A minibinder for the helical flank of RidA

The surface covered here is a mostly helical patch on the enamine deaminase RidA from Nocardiopsaceae, mixing charged and polar side chains with a few hydrophobic ones. The binder is a 74-residue protein of strands and helices.

Target: MDLTPHKIVNPLSLADPVGFAHALVVTPGRVVHVGGQVARRSDGKVTGEGVVQQFDRALGNVVEALRVAGADPGHVVDMRVHTTDMRGYRLNGNTLASVYRRHMGRHYPPMAVIGVTELIDPAALVQIVCTAVVPDVRDTADPGEDDETREMLEGIEESSGPVVSAGPGPEDPGDPREREPA

Starting binder: GISRDDDRLSVIVKVKTKEEAEKLSEKAEKYLKDELDDDAFVIYYNNKGGWFVNINDLKSEENMDKVIKFVESQ

Structure prediction before any mutation:
């Protein structure tokens, strides 16, 4: 079963992507825009002791918005993460990768992580914005993708499977927790 | 310091070092699996020089109480 109904495109001419895709070709369907999610509880309060806990809750809020809108994480075609604490984000890259996988599985859409001066709620350290597309129920035609791209990906299938880092990783060169995929 | 988040059913533990966070995380994962049959998500992280372990998405408040007592015994 495919992790996404969309077509991930990682050109051979670009560096191997780690924790994201270079491009994605949308299978046409219903577009779902998820507004910026912060680590907001159901009572409206932003909570979490740092970027990791806030990322976890914000991404959970994204997934909940997707679910209610009739989508799931595999439908995500683009994601942007804004943080006021890029240092904390980099320091905790391995843990953030684990948190991402809990919510998104092994689906890595195109994405960016961007440091910002402030978010509108001063308690917020993280905001996540994404777009998803839920394909129409009609059958899609044969993808007809460039076979050269597919052949190169066969040669690096192992690197595209396990999560190494969802974003810039911390400098943690001996951490065995993330070394061996199941 | 141990605190709880009743909205999410999470236990949050402040520890002194990365090594303590790693060890507590391993012990908590084993306790969750072996004693509680709970698939709560355990993470540890640094925040402004402090180290934390979160045990997130516990199945019940009863399991939160058990986890808190487990952590206190460590």

Every structure and outcome below is computed, with nothing measured at the bench. Each mutant carries replacements in the binder and is compared with the current lead, initially the starting sequence.

1. Problem: With budget only for predicted gains, does Arg8→Ser/Tyr45→Ile/Asp57→Gln qualify? Solution: It doesn't; predicted binding goes down. Neither this mutant nor the starting binder settles into a reliable position on the target, so contacts cannot explain the drop.

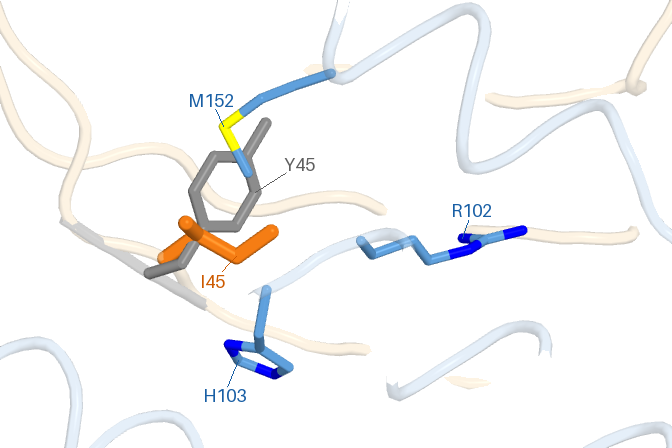
Tyr45→Ile near target Arg102, His103 and Met152, with the old binder laid onto the new pose and, as in all close-ups, the old side chain gray, the new orange and target residues blue. These views use one predicted model apiece and draw its polar contacts as dashes; a bond that most other predictions lack is treated as absent in the text.

2. Problem: Is Ile12→Thr/Lys18→Glu/Asn54→Tyr a weaker or stronger partner? Solution: Far stronger, the prediction says, and it becomes the current lead. The binder now has a defined pose. On strand 1, Thr12 rests against target Glu49 and hydrogen-bonds to target Gln53. On strand 3, Tyr54 lies across target Gln53 and Asp56, hydrogen-bonding to the latter. Glu18, in helix 1, makes no lasting contact. The three share the credit.

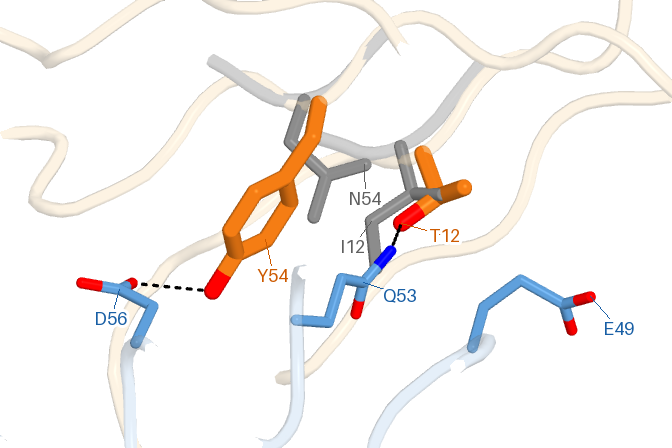
Asn54→Tyr and Ile12→Thr beside target Glu49, Gln53 and Asp56.

3. Problem: Is Thr12→Val expected to bind more tightly than the current lead? Solution: No, much less tightly. Valine has threonine's shape but swaps its hydroxyl for a methyl. It loses the hydrogen bond to target Gln53, which it now only grazes, and the packing on target Glu49. The hydroxyl seems essential here.

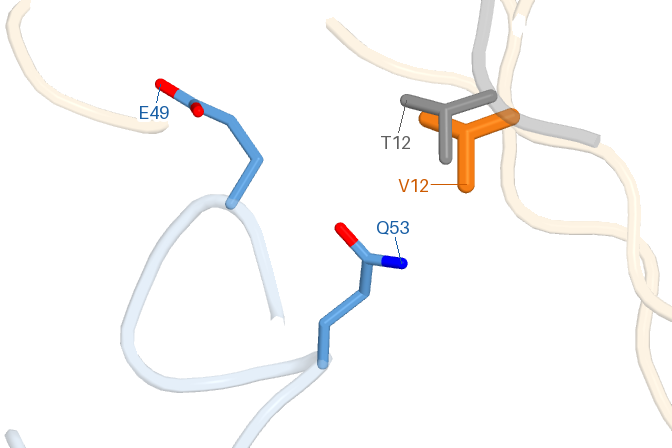
Thr12→Val beside target Glu49 and Gln53.

4. Problem: Is the binder improved by Tyr45→Ser? Solution: It appears not; predicted binding worsens sharply. From strand 2, Tyr45 packs against target Val52 and Gln53 and hydrogen-bonds to Gln53 and the target's Glu49 backbone. With serine there is no dependable pose, suggesting that a hydroxyl needs the ring's reach and bulk to anchor the binder.

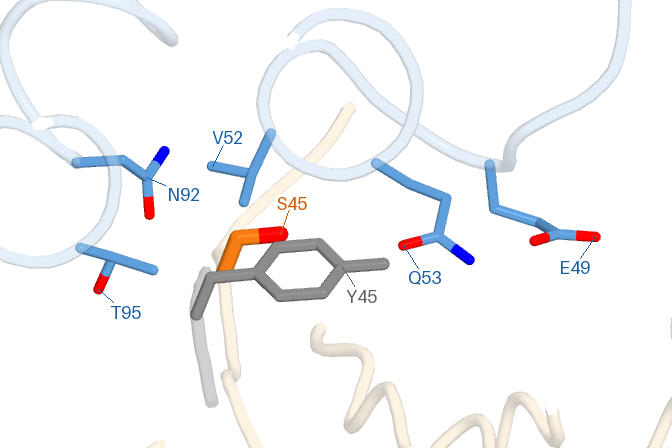
Tyr45→Ser among target Glu49, Val52, Gln53, Asn92 and Thr95.

5. Problem: What happens to predicted binding with Arg8→Phe/Asn46→Pro? Solution: It gets weaker. Phe8, in a loop, leans on target Arg41 and Arg57 but cannot keep the arginine's salt bridge to target Asp56. On strand 2, Pro46 loses the packing on target Leu91 and the backbone hydrogen bond to target Asn92. Binder Tyr44 also loses its backbone bond to target Thr95. Proline lacks an amide hydrogen and may distort the strand, though either replacement could be responsible.

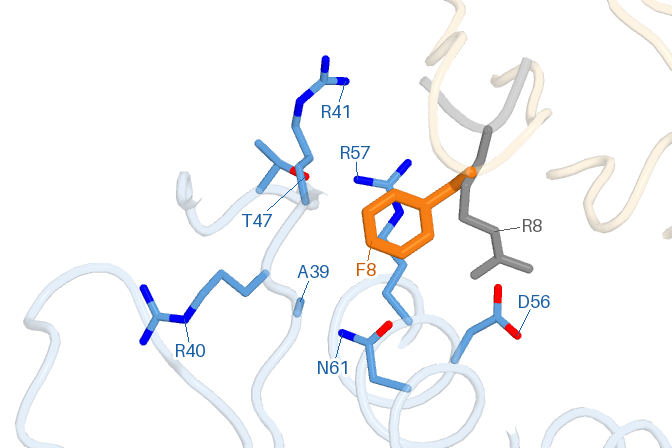
Arg8→Phe near target Arg41, Asp56 and Arg57.

6. Problem: Does Thr12→Ile/Asn46→Asp/Tyr54→Leu qualify as a predicted gain? Solution: It doesn't; modelled binding falls. Ile12 cannot hydrogen-bond to target Gln53, and Leu54 touches that residue but loses target Asp56. Asp46 keeps the backbone bond to target Asn92. The two missing hydroxyls are plausible causes.

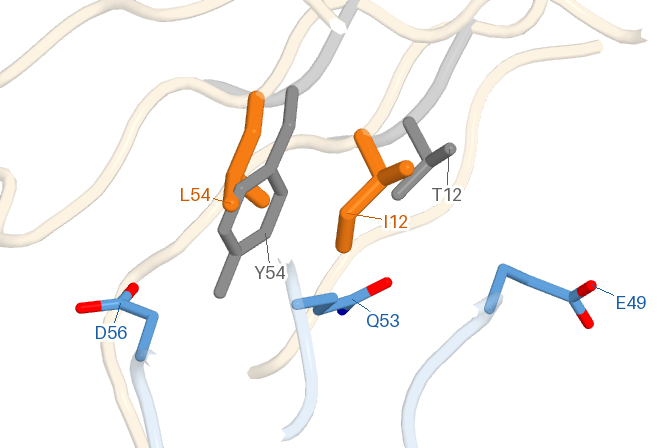
Tyr54→Leu and Thr12→Ile beside target Glu49, Gln53 and Asp56.

7. Problem: Does Tyr54→Asn/Asn56→Asp make a weaker or stronger partner? Solution: Much weaker, in the model. Asn54 no longer reaches target Asp56. Further along strand 3, binder Asn56 had hydrogen-bonded to that same aspartate, and its replacement sets negative charge against negative charge. A new salt bridge to target Arg102 apparently cannot compensate.

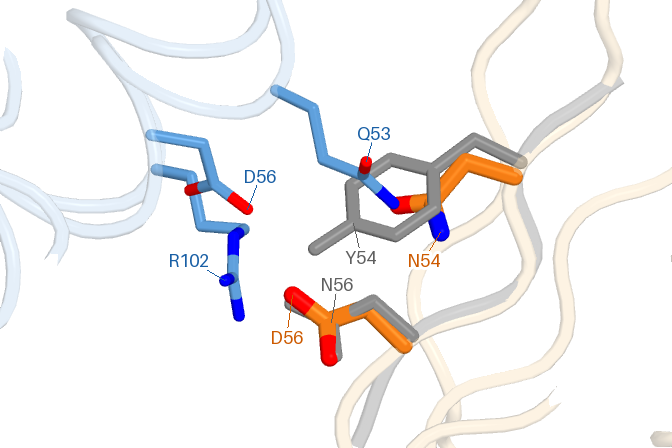
Tyr54→Asn and Asn56→Asp beside target Gln53, Asp56 and Arg102.

8. Problem: Is Phe41→Met/Asn46→Thr predicted to bind more tightly? Solution: Yes, and it becomes the current lead. On strand 2, Met41 packs against target Val99 and Arg102 as phenylalanine did, while Thr46 keeps the backbone bond to target Asn92 but leaves target Leu91. The binder's Asp39 gains a backbone bond to target Arg102, and its Tyr45 engages target Glu49 more fully. Flexible methionine or strand-favoring threonine may seat the strand better.

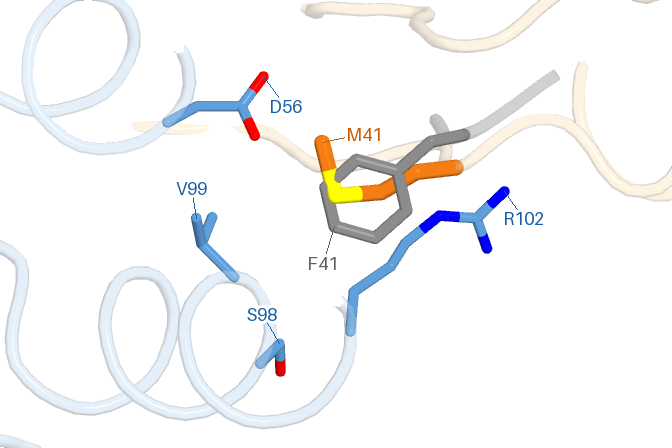
Phe41→Met beside target Asp56, Ser98, Val99 and Arg102.

9. Problem: Does Lys14→Arg improve the binder? Solution: It appears not; predicted binding is about the same. This strand 1 position keeps its positive charge, and neither side chain holds on to the target. The current lead stays.

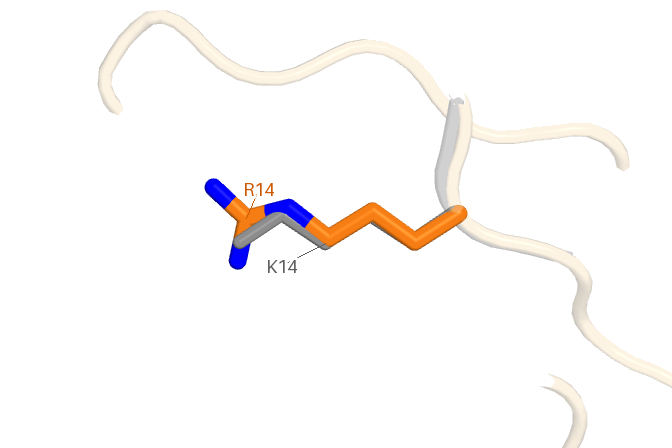
Lys14→Arg, with no target residue close enough to draw.

10. Problem: What does Ile43→Asn/Tyr44→Arg do to predicted binding? Solution: It weakens it greatly. Both strand 2 positions keep their contacts with target Thr95, packing at 43 and a backbone bond at 44, but binder Tyr45 and Asn47 loosen their hold on target Glu49. Losing two hydrophobic, strand-favoring residues may unsettle the sheet, though the contacts explain little of so large a drop.

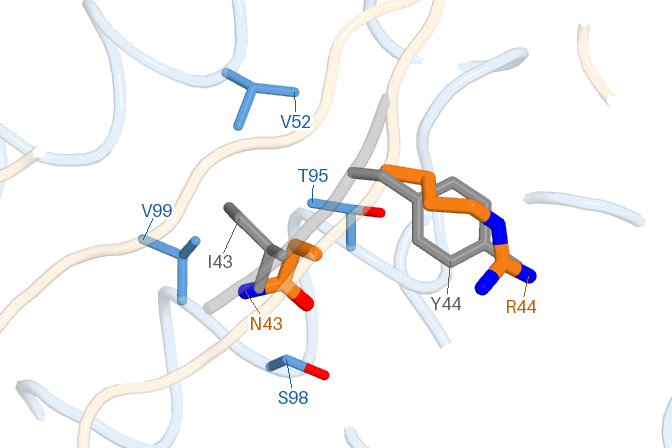
Ile43→Asn and Tyr44→Arg near target Val52, Thr95, Ser98 and Val99.

11. Problem: Does Lys14→Arg/Asp34→Glu earn a place in the budget? Solution: It doesn't; predicted binding is flat. Both replacements preserve charge, and position 34, in helix 1, is as uninvolved with the target as position 14.

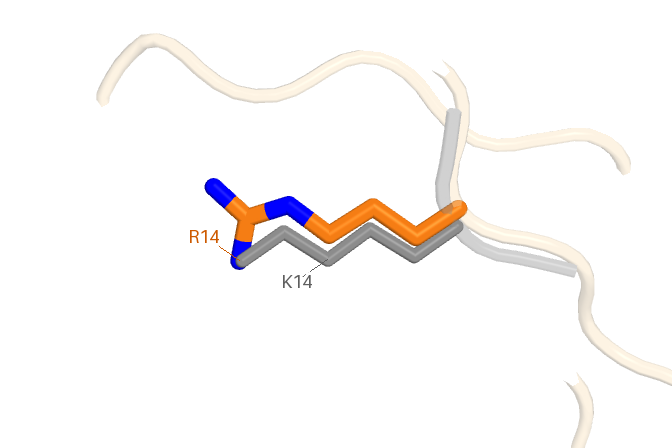
Lys14→Arg, with no target residue within drawing range.

12. Problem: Is Lys14→Arg/Ile43→Val a weaker or stronger partner? Solution: Stronger, the model suggests, and both replacements enter the current lead. Arg14 still makes no lasting contact and was neutral alone, which points to Val43. It packs against target Thr95 just as isoleucine did. A smaller hydrophobic side chain may fit more snugly, but the contacts show no difference.

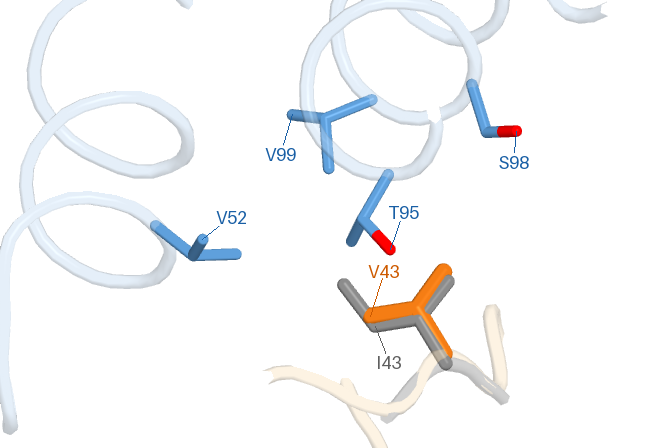
Ile43→Val near target Val52, Thr95, Ser98 and Val99.

13. Problem: Is Met64→Gln expected to bind more tightly than the current lead? Solution: Yes, and it is carried forward. Position 64, in helix 2, has no stable target contact before or after, yet binder Asp6 and Asp7 gain salt bridges to target Arg41. The effect is presumably indirect, and its route is unclear.

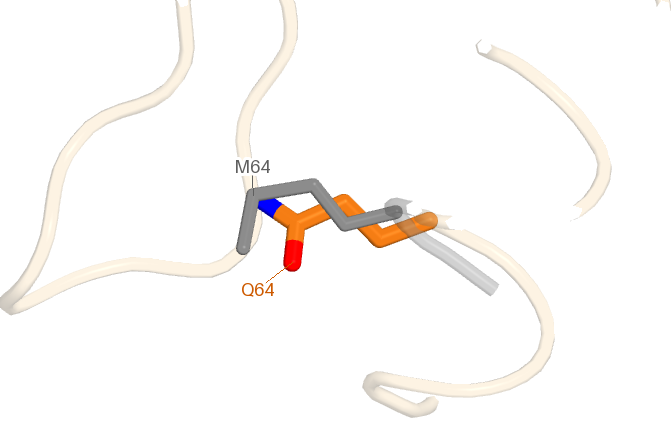
Met64→Gln, with no target residue near enough to show.

14. Problem: Is the binder improved by Tyr54→Ser? Solution: It appears not; predicted binding is far worse. Serine hydrogen-bonds to target Gln53 but gives up the ring's packing and the bond to target Asp56. Binder Thr12 loses its own bond to Gln53, and the salt bridges to target Arg41 vanish. This lone replacement suggests that tyrosine's size matters along with its hydroxyl.

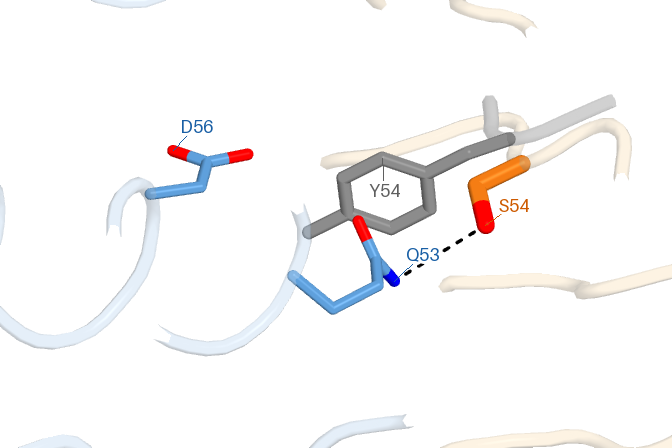
Tyr54→Ser beside target Gln53 and Asp56.

15. Problem: What happens to predicted binding with Glu19→Lys/Tyr54→Leu/Asn56→Ala? Solution: It gets much weaker. Position 19, in helix 1, stays clear of the target. Leu54 still packs against target Gln53, but neither it nor Ala56 can hydrogen-bond to target Asp56. Leaving that carboxylate without these partners is the likely cost.

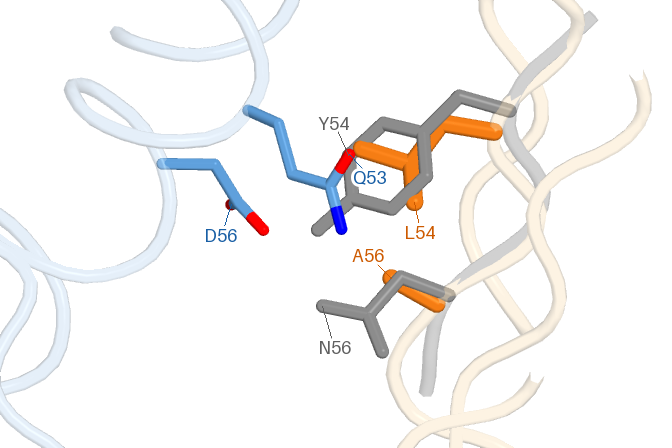
Tyr54→Leu and Asn56→Ala beside target Gln53 and Asp56.

16. Problem: Does Arg8→Ile/Ala40→Val qualify as a predicted gain? Solution: It doesn't; computed binding goes down. Ile8 keeps the packing on target Arg57 without the like-charge repulsion, and Val40, in a loop, gains a backbone bond to target Arg102. However, binder Asp6 and Asp7 lose their salt bridges to target Arg41, which binder Asp5 takes up instead. That rearrangement may outweigh the local gains.

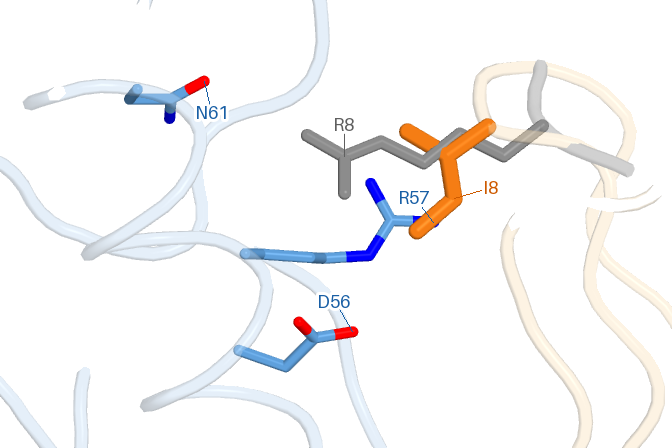
Arg8→Ile near target Asp56, Arg57 and Asn61.

The best design is mutant 13, with a confidently modelled interface and far better predicted binding than the start. It carries Ile12→Thr/Lys14→Arg/Lys18→Glu/Phe41→Met/Ile43→Val/Asn46→Thr/Asn54→Tyr/Met64→Gln.

Final binder: GISRDDDRLSVTVRVKTEEEAEKLSEKAEKYLKDELDDDAMVVYYTNKGGWFVYINDLKSEENQDKVIKFVESQ

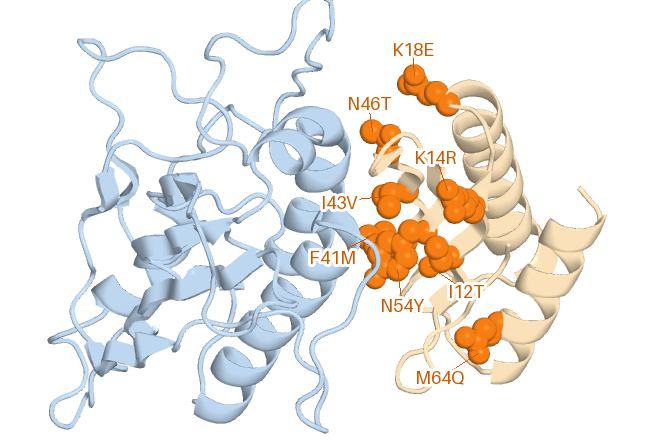
The whole final complex, with the target pale blue, the binder pale orange and side chains that differ from the start as orange spheres.

What does this target want? Around its Glu49, Gln53 and Asp56, the predictions favor side chains that both pack and hydrogen-bond: the binder's Thr12, Tyr45 and Tyr54, supported by neutral Asn47 and Asn56. Along target Asn92, Thr95 and Val99, they favor a strand with backbone bonds at binder positions 44 and 46 and modest hydrophobic residues, Met41 and Val43. Target Arg41, Arg57 and Arg102 pair with the binder's loop aspartates at 5, 6, 7 and 57.

The predictions argue against shrinking Tyr45 or Tyr54 and against removing the hydroxyl of Thr12. On weaker evidence from combined replacements, they also disfavor an acid facing target Asp56, proline at binder position 46, polar replacements at 43 and 44, and giving up binder Arg8, despite its positively charged neighbor on the target.